Client: How does a small helical binder cover a long strip of greasy side chains when polar and charged ones lie right beside it? My target is a type I restriction modification DNA specificity domain-containing protein from Bacteroidales.

Target sequence: MKRIDTTCWSTYKITDIFLVKNTNCVLSRDIMPDSGVYPYVTASSVNNGVSTYVNVDPILLDKGNCILIGGKTLVFSYQENDFVSNDSHNLALYLIETKYRKENVYLFLITALKASLSKSYKWTDSISYRAIQKNTILLPSYPDGTPDYNFMEKFIDKLSVHVKNHLDKLSSIISL

Starting binder, 65 residues: MAVPSSSMDALADLSQRLEVLSPQLASFLRRRRRRGRGGSSDDDDRELERLRRTYAEIAEEFAAL

This is the structural model for those sequences.
């Protein structure tokens, strides 16, 4: 239950799955904490990478609904909304198939990216825009060779429901 | 693990922590019923409070996903 069986999966170039971009860069000294509505993202593992909320010139925003990879931190996150990035070494990955740009698909893809990229990058490495162009990802696929994004979404949904159901069962017991 | 995460590794970690908590709670309740109302209530209260705090942490982390 906790492990994913990958025996029927296919390998894809990262650039065949994602549009990859370096983010803009707004340094922490150039922002005012709590000054606006846009998340200021530092690609840390804390609070989905968000350190504060700011306003900036809209040209400095990065489009949300993407995977953000800290190029130096190696932290992966899903950024739902438009955001302000602290470092242009950060990478935003946008799923090319726009109809599958859904949170649960991205959550699956984050895990698949981590698993596939761990073969190429150790904790002391950086993941650069140029380097990731050469990498591949292992994903569930249909017989025609296209990625099975519906499987990815359903897998995450089932796991989330499983955790919720277990919590609900224990809630009844522990309240006694 | 108190790390907020948007990956299914976080969901798997929460599931594993619940698998650890569930038998601890079952064992505690079984011991409590065998003692009846004459058992040590202070030690039982402390253990139940610990189990409830562990549950609350897991539930809070799940809600934050």
């Amino acid at each position: 239950m906790k492990r994913i069986d990958t025996t029927c999966w296919s390998t894809y170039k990262i650039t065949d799955i994602f549009l990859v971009k370096n983010t803009n860069c707004v340094l922490s000294r150039d922002i005012m904490p709590d000054s606006g509505v846009y998340p200021y993202v530092t690609a840390s593992s804390v609070n989905n990478g968000v350190s504060t909320y700011v306003n900036v010139d809209p040209i400095l925003l990065d489009k949300g609904n993407c995977i953000l990879i800290g190029g130096k931190t190696l932290v992966f996150s899903y950024q739902e909304n438009d955001f302000v990035s602290n470092d242009s070494h950060n990478l935003a990955l946008y799923l090319i198939e726009t109809k599958y740009r859904k949170e649960n698909v991205y959550l699956f893809l984050i895990t698949a990216l981590k698993a596939s990229l761990s073969k190429s990058y150790k904790w002391t490495d950086s993941i650069s825009y140029r380097a990731i162009q050469k990498n591949t990802i292992l994903l569930p696929s249909y017989p025609d060779g296209t990625p099975d994004y519906n499987f990815m979404e359903k897998f995450i949904d089932k796991l989330s429901v499983h955790v919720k159901n277990h919590l609900d069962k224990l809630s009844s017991i522990i309240s006694l | 693990m108190a790390v907020p995460s948007s990956s299914m590794d976080a969901l798997a970690d929460l599931s594993q922590r619940l698998e650890v908590l569930s038998p601890q709670l079952a064992s505690f309740l079984r011991r409590r019923r065998r003692r009846g109302r004459g058992g040590s209530s202070d030690d039982d209260d402390r253990e139940l409070e610990r189990l409830r705090r562990t549950y609350a942490e897991i539930a809070e982390e799940f809600a934050a996903l």

Consultant: It has to bury nonpolar surface while leaving charges either paired or in water. Your binder lays two helices against a mostly helical site. All the structures and outcomes here are computed, and none is measured.

Client: With D9N/E19M, is the binder predicted to become less sticky toward the target?

Consultant: Yes, less sticky, and no reliable pose emerges. In the binder's first helix, D9 only grazes target T111 and K114, and E19 grazes H166. Removing two negative charges may matter, but such faint contacts don't explain the loss.

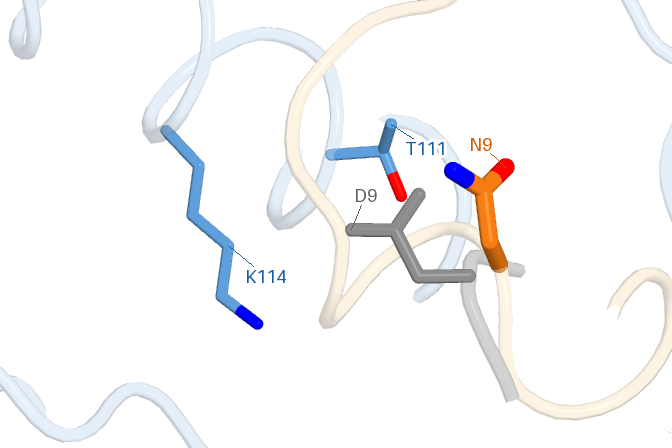
D9N overlaid on the earlier pose near T111 and K114, with the old side chain gray, the new one orange and target residues blue. Only one of the repeated predictions is pictured each time, with dashes for its possible hydrogen bonds; the discussion ignores those that don't recur across predictions.

Client: Is M8L likely to gain or lose affinity?

Consultant: Neither; predicted affinity holds. Binder M8, in the first helix, nestles among target I4, F108, T111, F155 and I156. Leucine keeps all but I4, so it seems an adequate hydrophobic substitute. The start remains the running best.

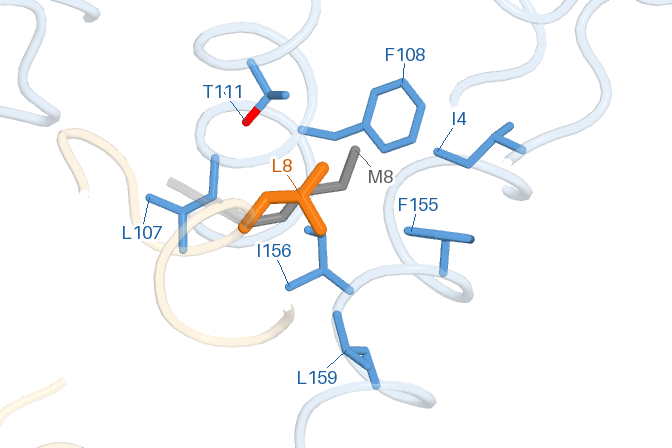
M8L among target I4, F108, T111, F155 and I156.

Client: What does E19R do to binding strength?

Consultant: Predicted strength is unaffected. Either side chain merely brushes target H166, which may be why reversing the charge matters so little. E19 stays.

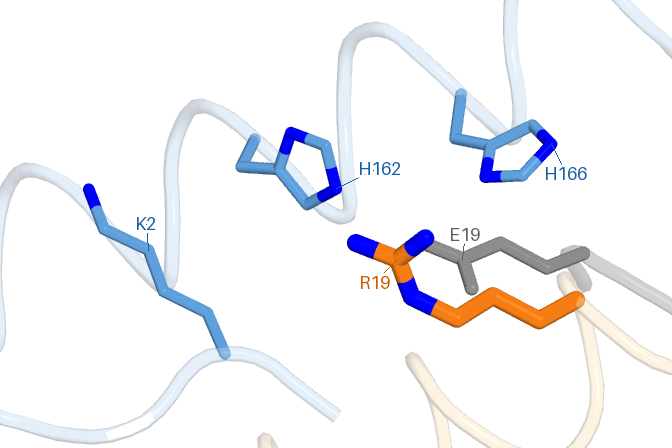
E19R with target K2, H162 and H166.

Client: Tighter or looser binding after L48P?

Consultant: Looser in the prediction, with no dependable pose. Binder L48 makes no lasting target contact, but it sits in the second helix. Proline lacks the backbone hydrogen a helix needs, so the damage is probably to the binder's fold.

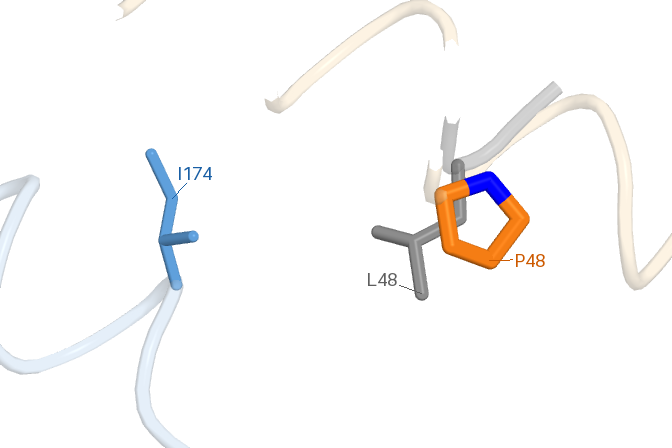
L48P with target I174.

Client: Is A12W a poorer binder than the running best?

Consultant: No, it is predicted to be far better. Alanine in the first helix scarcely reaches target L159, whereas tryptophan lies against M1, K2, R3, I4, F155 and L159. Its broad ring apparently fills vacant space between the target's N-terminal loop and helix. This becomes the running best.

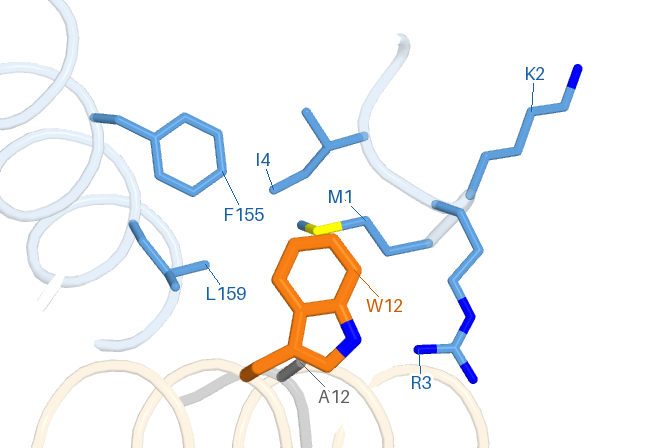
A12W with target M1, K2, R3, I4, F155 and L159.

Client: Will the target be bound less tightly after L11A/F62A?

Consultant: Yes, much less tightly by prediction, and the pose becomes uncertain. Binder L11 rests on target L159 and S160, while F62, in the second helix, covers V163, K164 and L167. Two alanines probably leave too much of that surface uncovered, though I can't divide the blame.

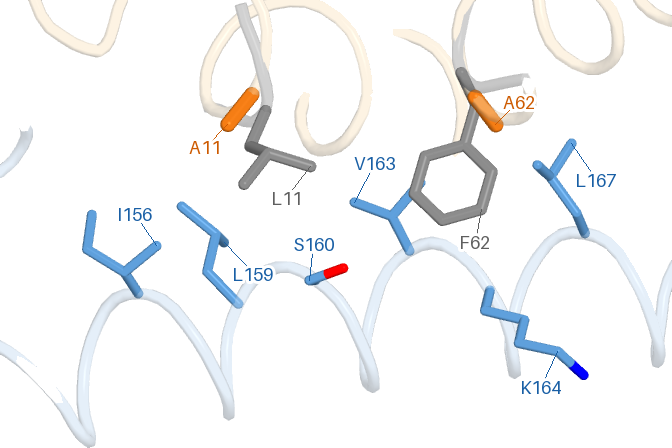
L11A/F62A overlaid on the earlier pose, with target L159, S160, V163, K164 and L167.

Client: Does P4V/L18M/L29M make the binder less sticky?

Consultant: Yes, the model makes it much less sticky and finds no convincing pose. Binder P4, in a loop, has no steady contact, and L29 skims target I173. L18 sits against V163, H166 and L167, making its replacement the natural suspect, but three mutations arrive together.

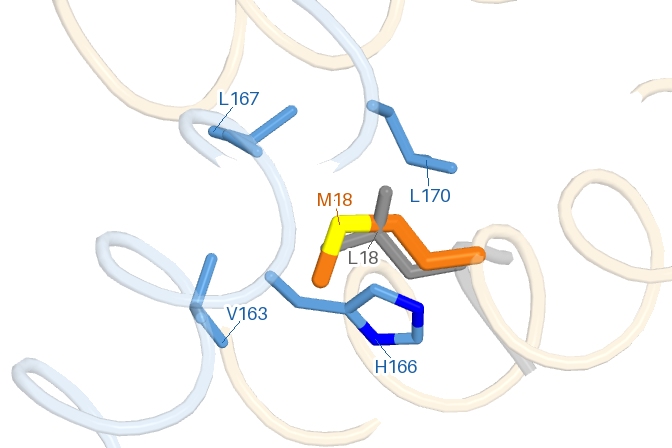
L18M with target V163, H166, L167 and L170.

Client: Should M8S/L18F gain or lose affinity?

Consultant: It is expected to lose a great deal, and it has no trustworthy pose. Serine puts a small polar group in the greasy pocket around target F108 and F155, while phenylalanine may crowd V163 and L167. Either could be responsible.

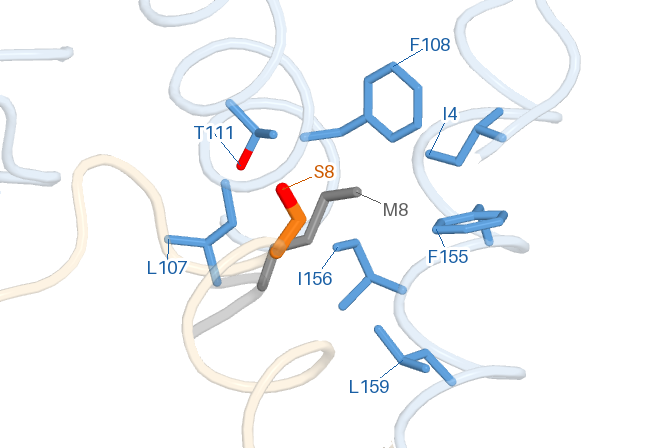
M8S overlaid on the earlier pose, with target I4, F108, T111, F155 and I156.

Client: What is the impact of L18F/L29I on binding strength?

Consultant: Predicted strength falls sharply, again without a settled pose. Binder L29 has only its faint touch on target I173 to lose. Every design replacing L18 has fared badly, suggesting that leucine's shape suits V163, H166 and L167, although it is never changed alone.

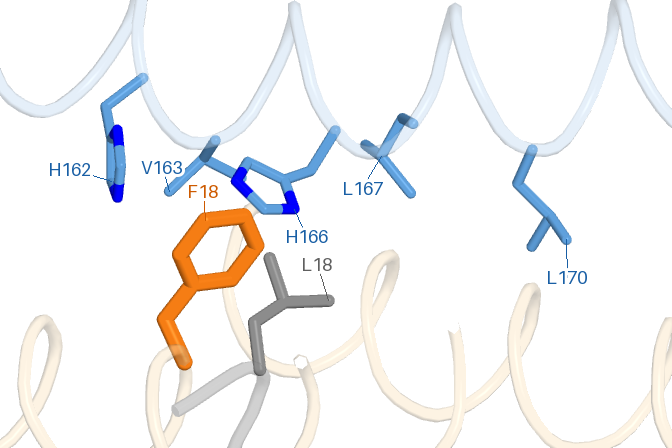
L18F with target V163, H166, L167 and L170.

Client: Tighter or looser with A59E?

Consultant: Much looser, as modelled. Both residues, on the binder's second helix, make only glancing contact with target L167, so contacts alone don't explain it. Perhaps a larger, charged side chain is hard to accommodate beside that hydrophobic surface.

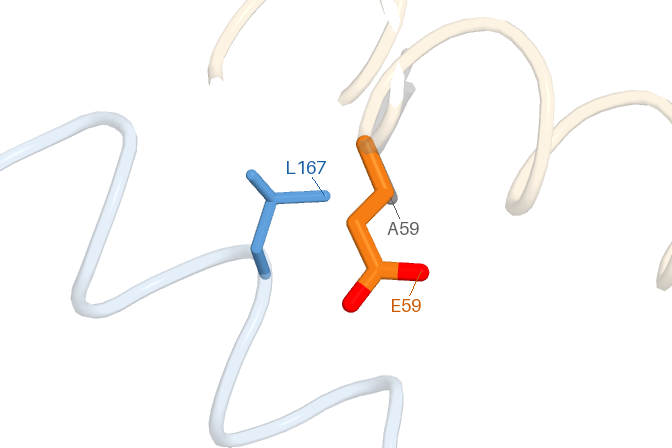
A59E beside target L167.

Client: Is L11F/L29Y/I58M poorer than the running best?

Consultant: Yes, far poorer in the prediction, with no credible pose. The mutations replace binder L11 against target L159 and S160, L29 near I173, and I58 against L167. The new shapes may disturb the packing despite remaining largely hydrophobic, but no single culprit can be named.

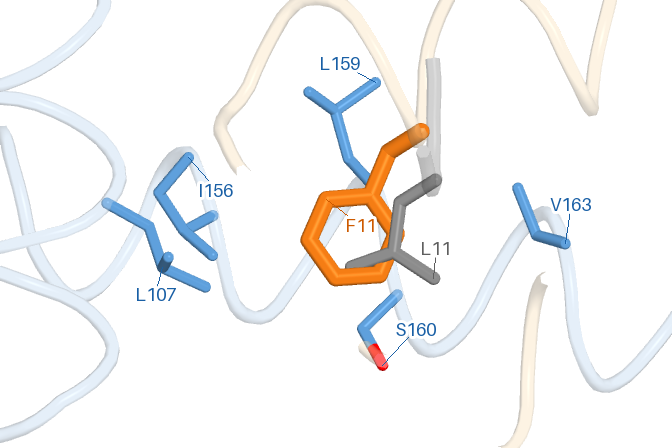
L11F with target L107, I156, L159, S160 and V163.

Client: Is the target held less tightly after D9E?

Consultant: No, about equally tightly in the model. In the running best, binder D9 forms a salt bridge with target K114, and the longer glutamate preserves it. Elsewhere, binder S22 gains contact with L170 while W12 loses M1. D9 stays.

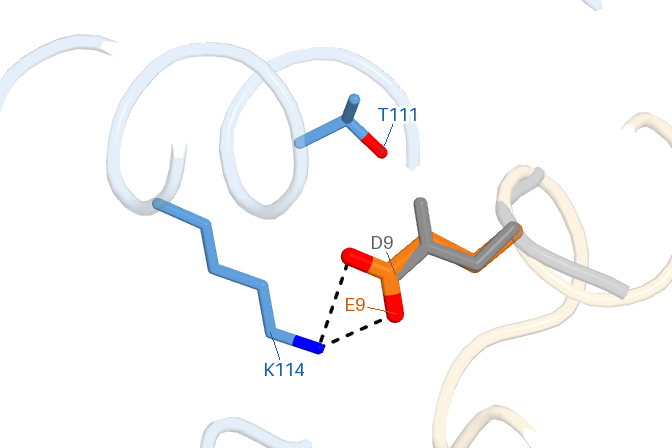
D9E with target T111 and K114.

Client: Does the binder become less sticky with S6R/M8L?

Consultant: No, it is predicted to become stickier. Binder S6, in the N-terminal loop, hardly touches target L107 and I110, but arginine reaches E103 to form a salt bridge. L8 keeps the pocket apart from I4, and D9 gains packing and a backbone hydrogen bond with T111. M8L was neutral earlier, which points toward the arginine, though S6R is not tried alone. Both carry forward in the new running best.

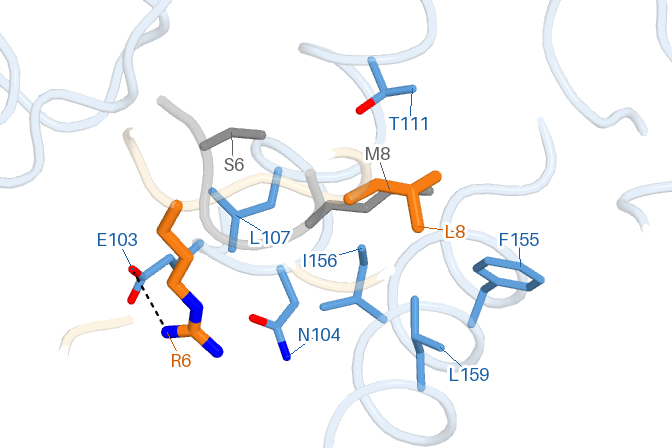
S6R/M8L with target E103, L107, T111, F155 and I156.

Client: Is F62Q likely to gain affinity or lose it?

Consultant: Neither; computed affinity is about level. Glutamine keeps target L167 but gives up the ring's contacts with S160, V163 and K164. Binder R6 gains hydrogen bonds to N104 and S160, and L14 meets V163, while D9 loses its hold on T111. Those shifts may balance out. F62 stays, though its ring looks dispensable.

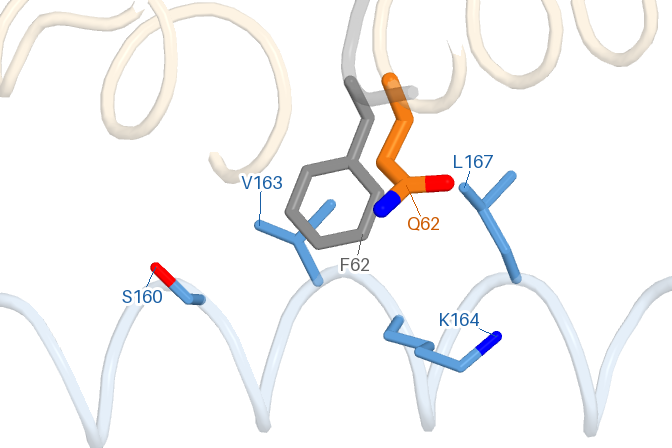
F62Q with target S160, V163, K164 and L167.

Client: How does Q16D/Q24R/R52K affect binding strength?

Consultant: Predicted strength increases. Binder Q16, in the first helix, only brushes target M1, whereas aspartate forms a salt bridge with R3. Position 24 has no stable contact either way, and K52 leans on I174 as arginine did. Binder R6 and S7 also gain packing on E103 and I110, while L11 loses S160. The new charge pair is a plausible cause, but it isn't isolated. All three mutations join the running best.

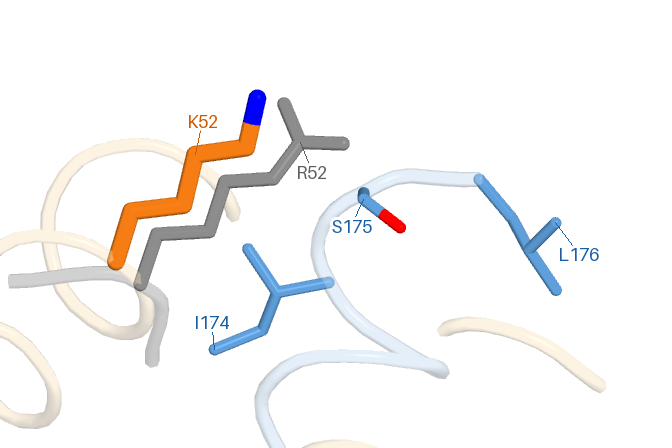
R52K with target I174, S175 and L176.

Client: Tighter or looser after M1S/A26F/L51I?

Consultant: Neither, really, by prediction. Binder positions 1 and 51 make no sustained target contact before or after. F26 reaches target I173, which alanine did not, but binder L21 loses L170, possibly cancelling the benefit. The running best stands.

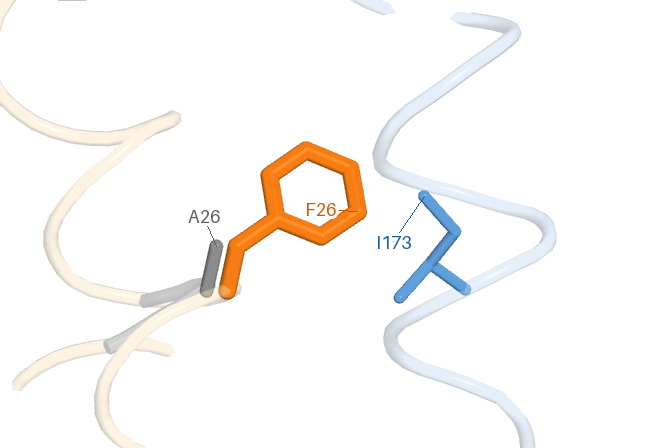
A26F beside target I173.

Client: Is S5Y/L8S/Y55I a poorer binder than the running best?

Consultant: Yes, it is predicted to be much poorer. In the binder's loop, Y5 turns a faint touch on target F76 into packing and a hydrogen bond to its backbone. But S8 retains only a hydrogen bond to T111, giving up leucine's hydrophobic contacts. I55 keeps L170, S171 and I174, yet loses tyrosine's packing on L167 and the hydrogen bond to its backbone. These losses probably outweigh the gains, though their shares are unknown.

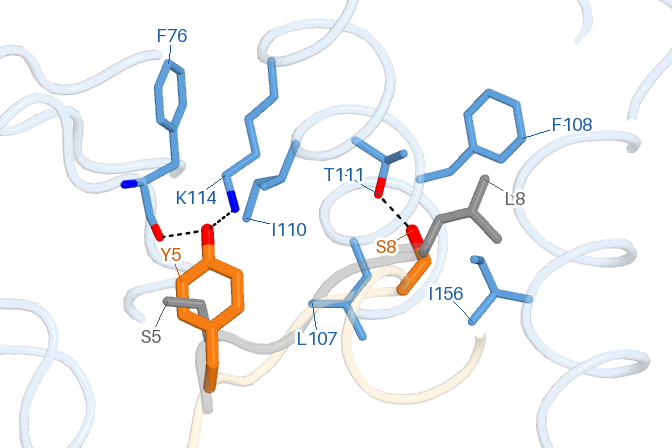
S5Y/L8S with target F76, L107, F108, T111 and I156.

Client: Which design comes out best overall?

Consultant: The one carrying S6R/M8L/A12W/Q16D/Q24R/R52K, predicted to bind far better than the start, with a confidently modelled interface.

Final sequence: MAVPSRSLDALWDLSDRLEVLSPRLASFLRRRRRRGRGGSSDDDDRELERLKRTYAEIAEEFAAL

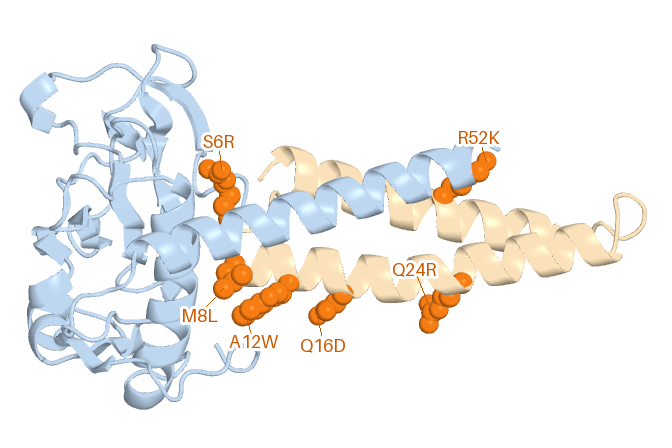
The whole final complex, with the target pale blue, the binder pale orange and side chains that differ from the start as orange spheres.

Client: So what does this target want from a binder?

Consultant: The predictions favor a continuous hydrophobic face with charge pairs at its edge. Binder position 8 suits leucine or methionine against target F108, F155 and I156. Position 12 suits tryptophan between the target's N-terminal loop and L159, the clearest gain from a single mutation. Binder L11, L18, L21 and L25 follow the target helix from I156 to I174, and Y55 adds packing and a hydrogen bond to the L167 backbone. Position 62 accepts phenylalanine or glutamine.

At the rim, the favored design pairs binder R6 with target E103, D16 with R3, and an acid at position 9 with K114. The predictions argue against proline at binder position 48 and glutamate at 59. On the weaker evidence of combined mutations, they also discourage serine at 8 and replacing L11, L18 or Y55.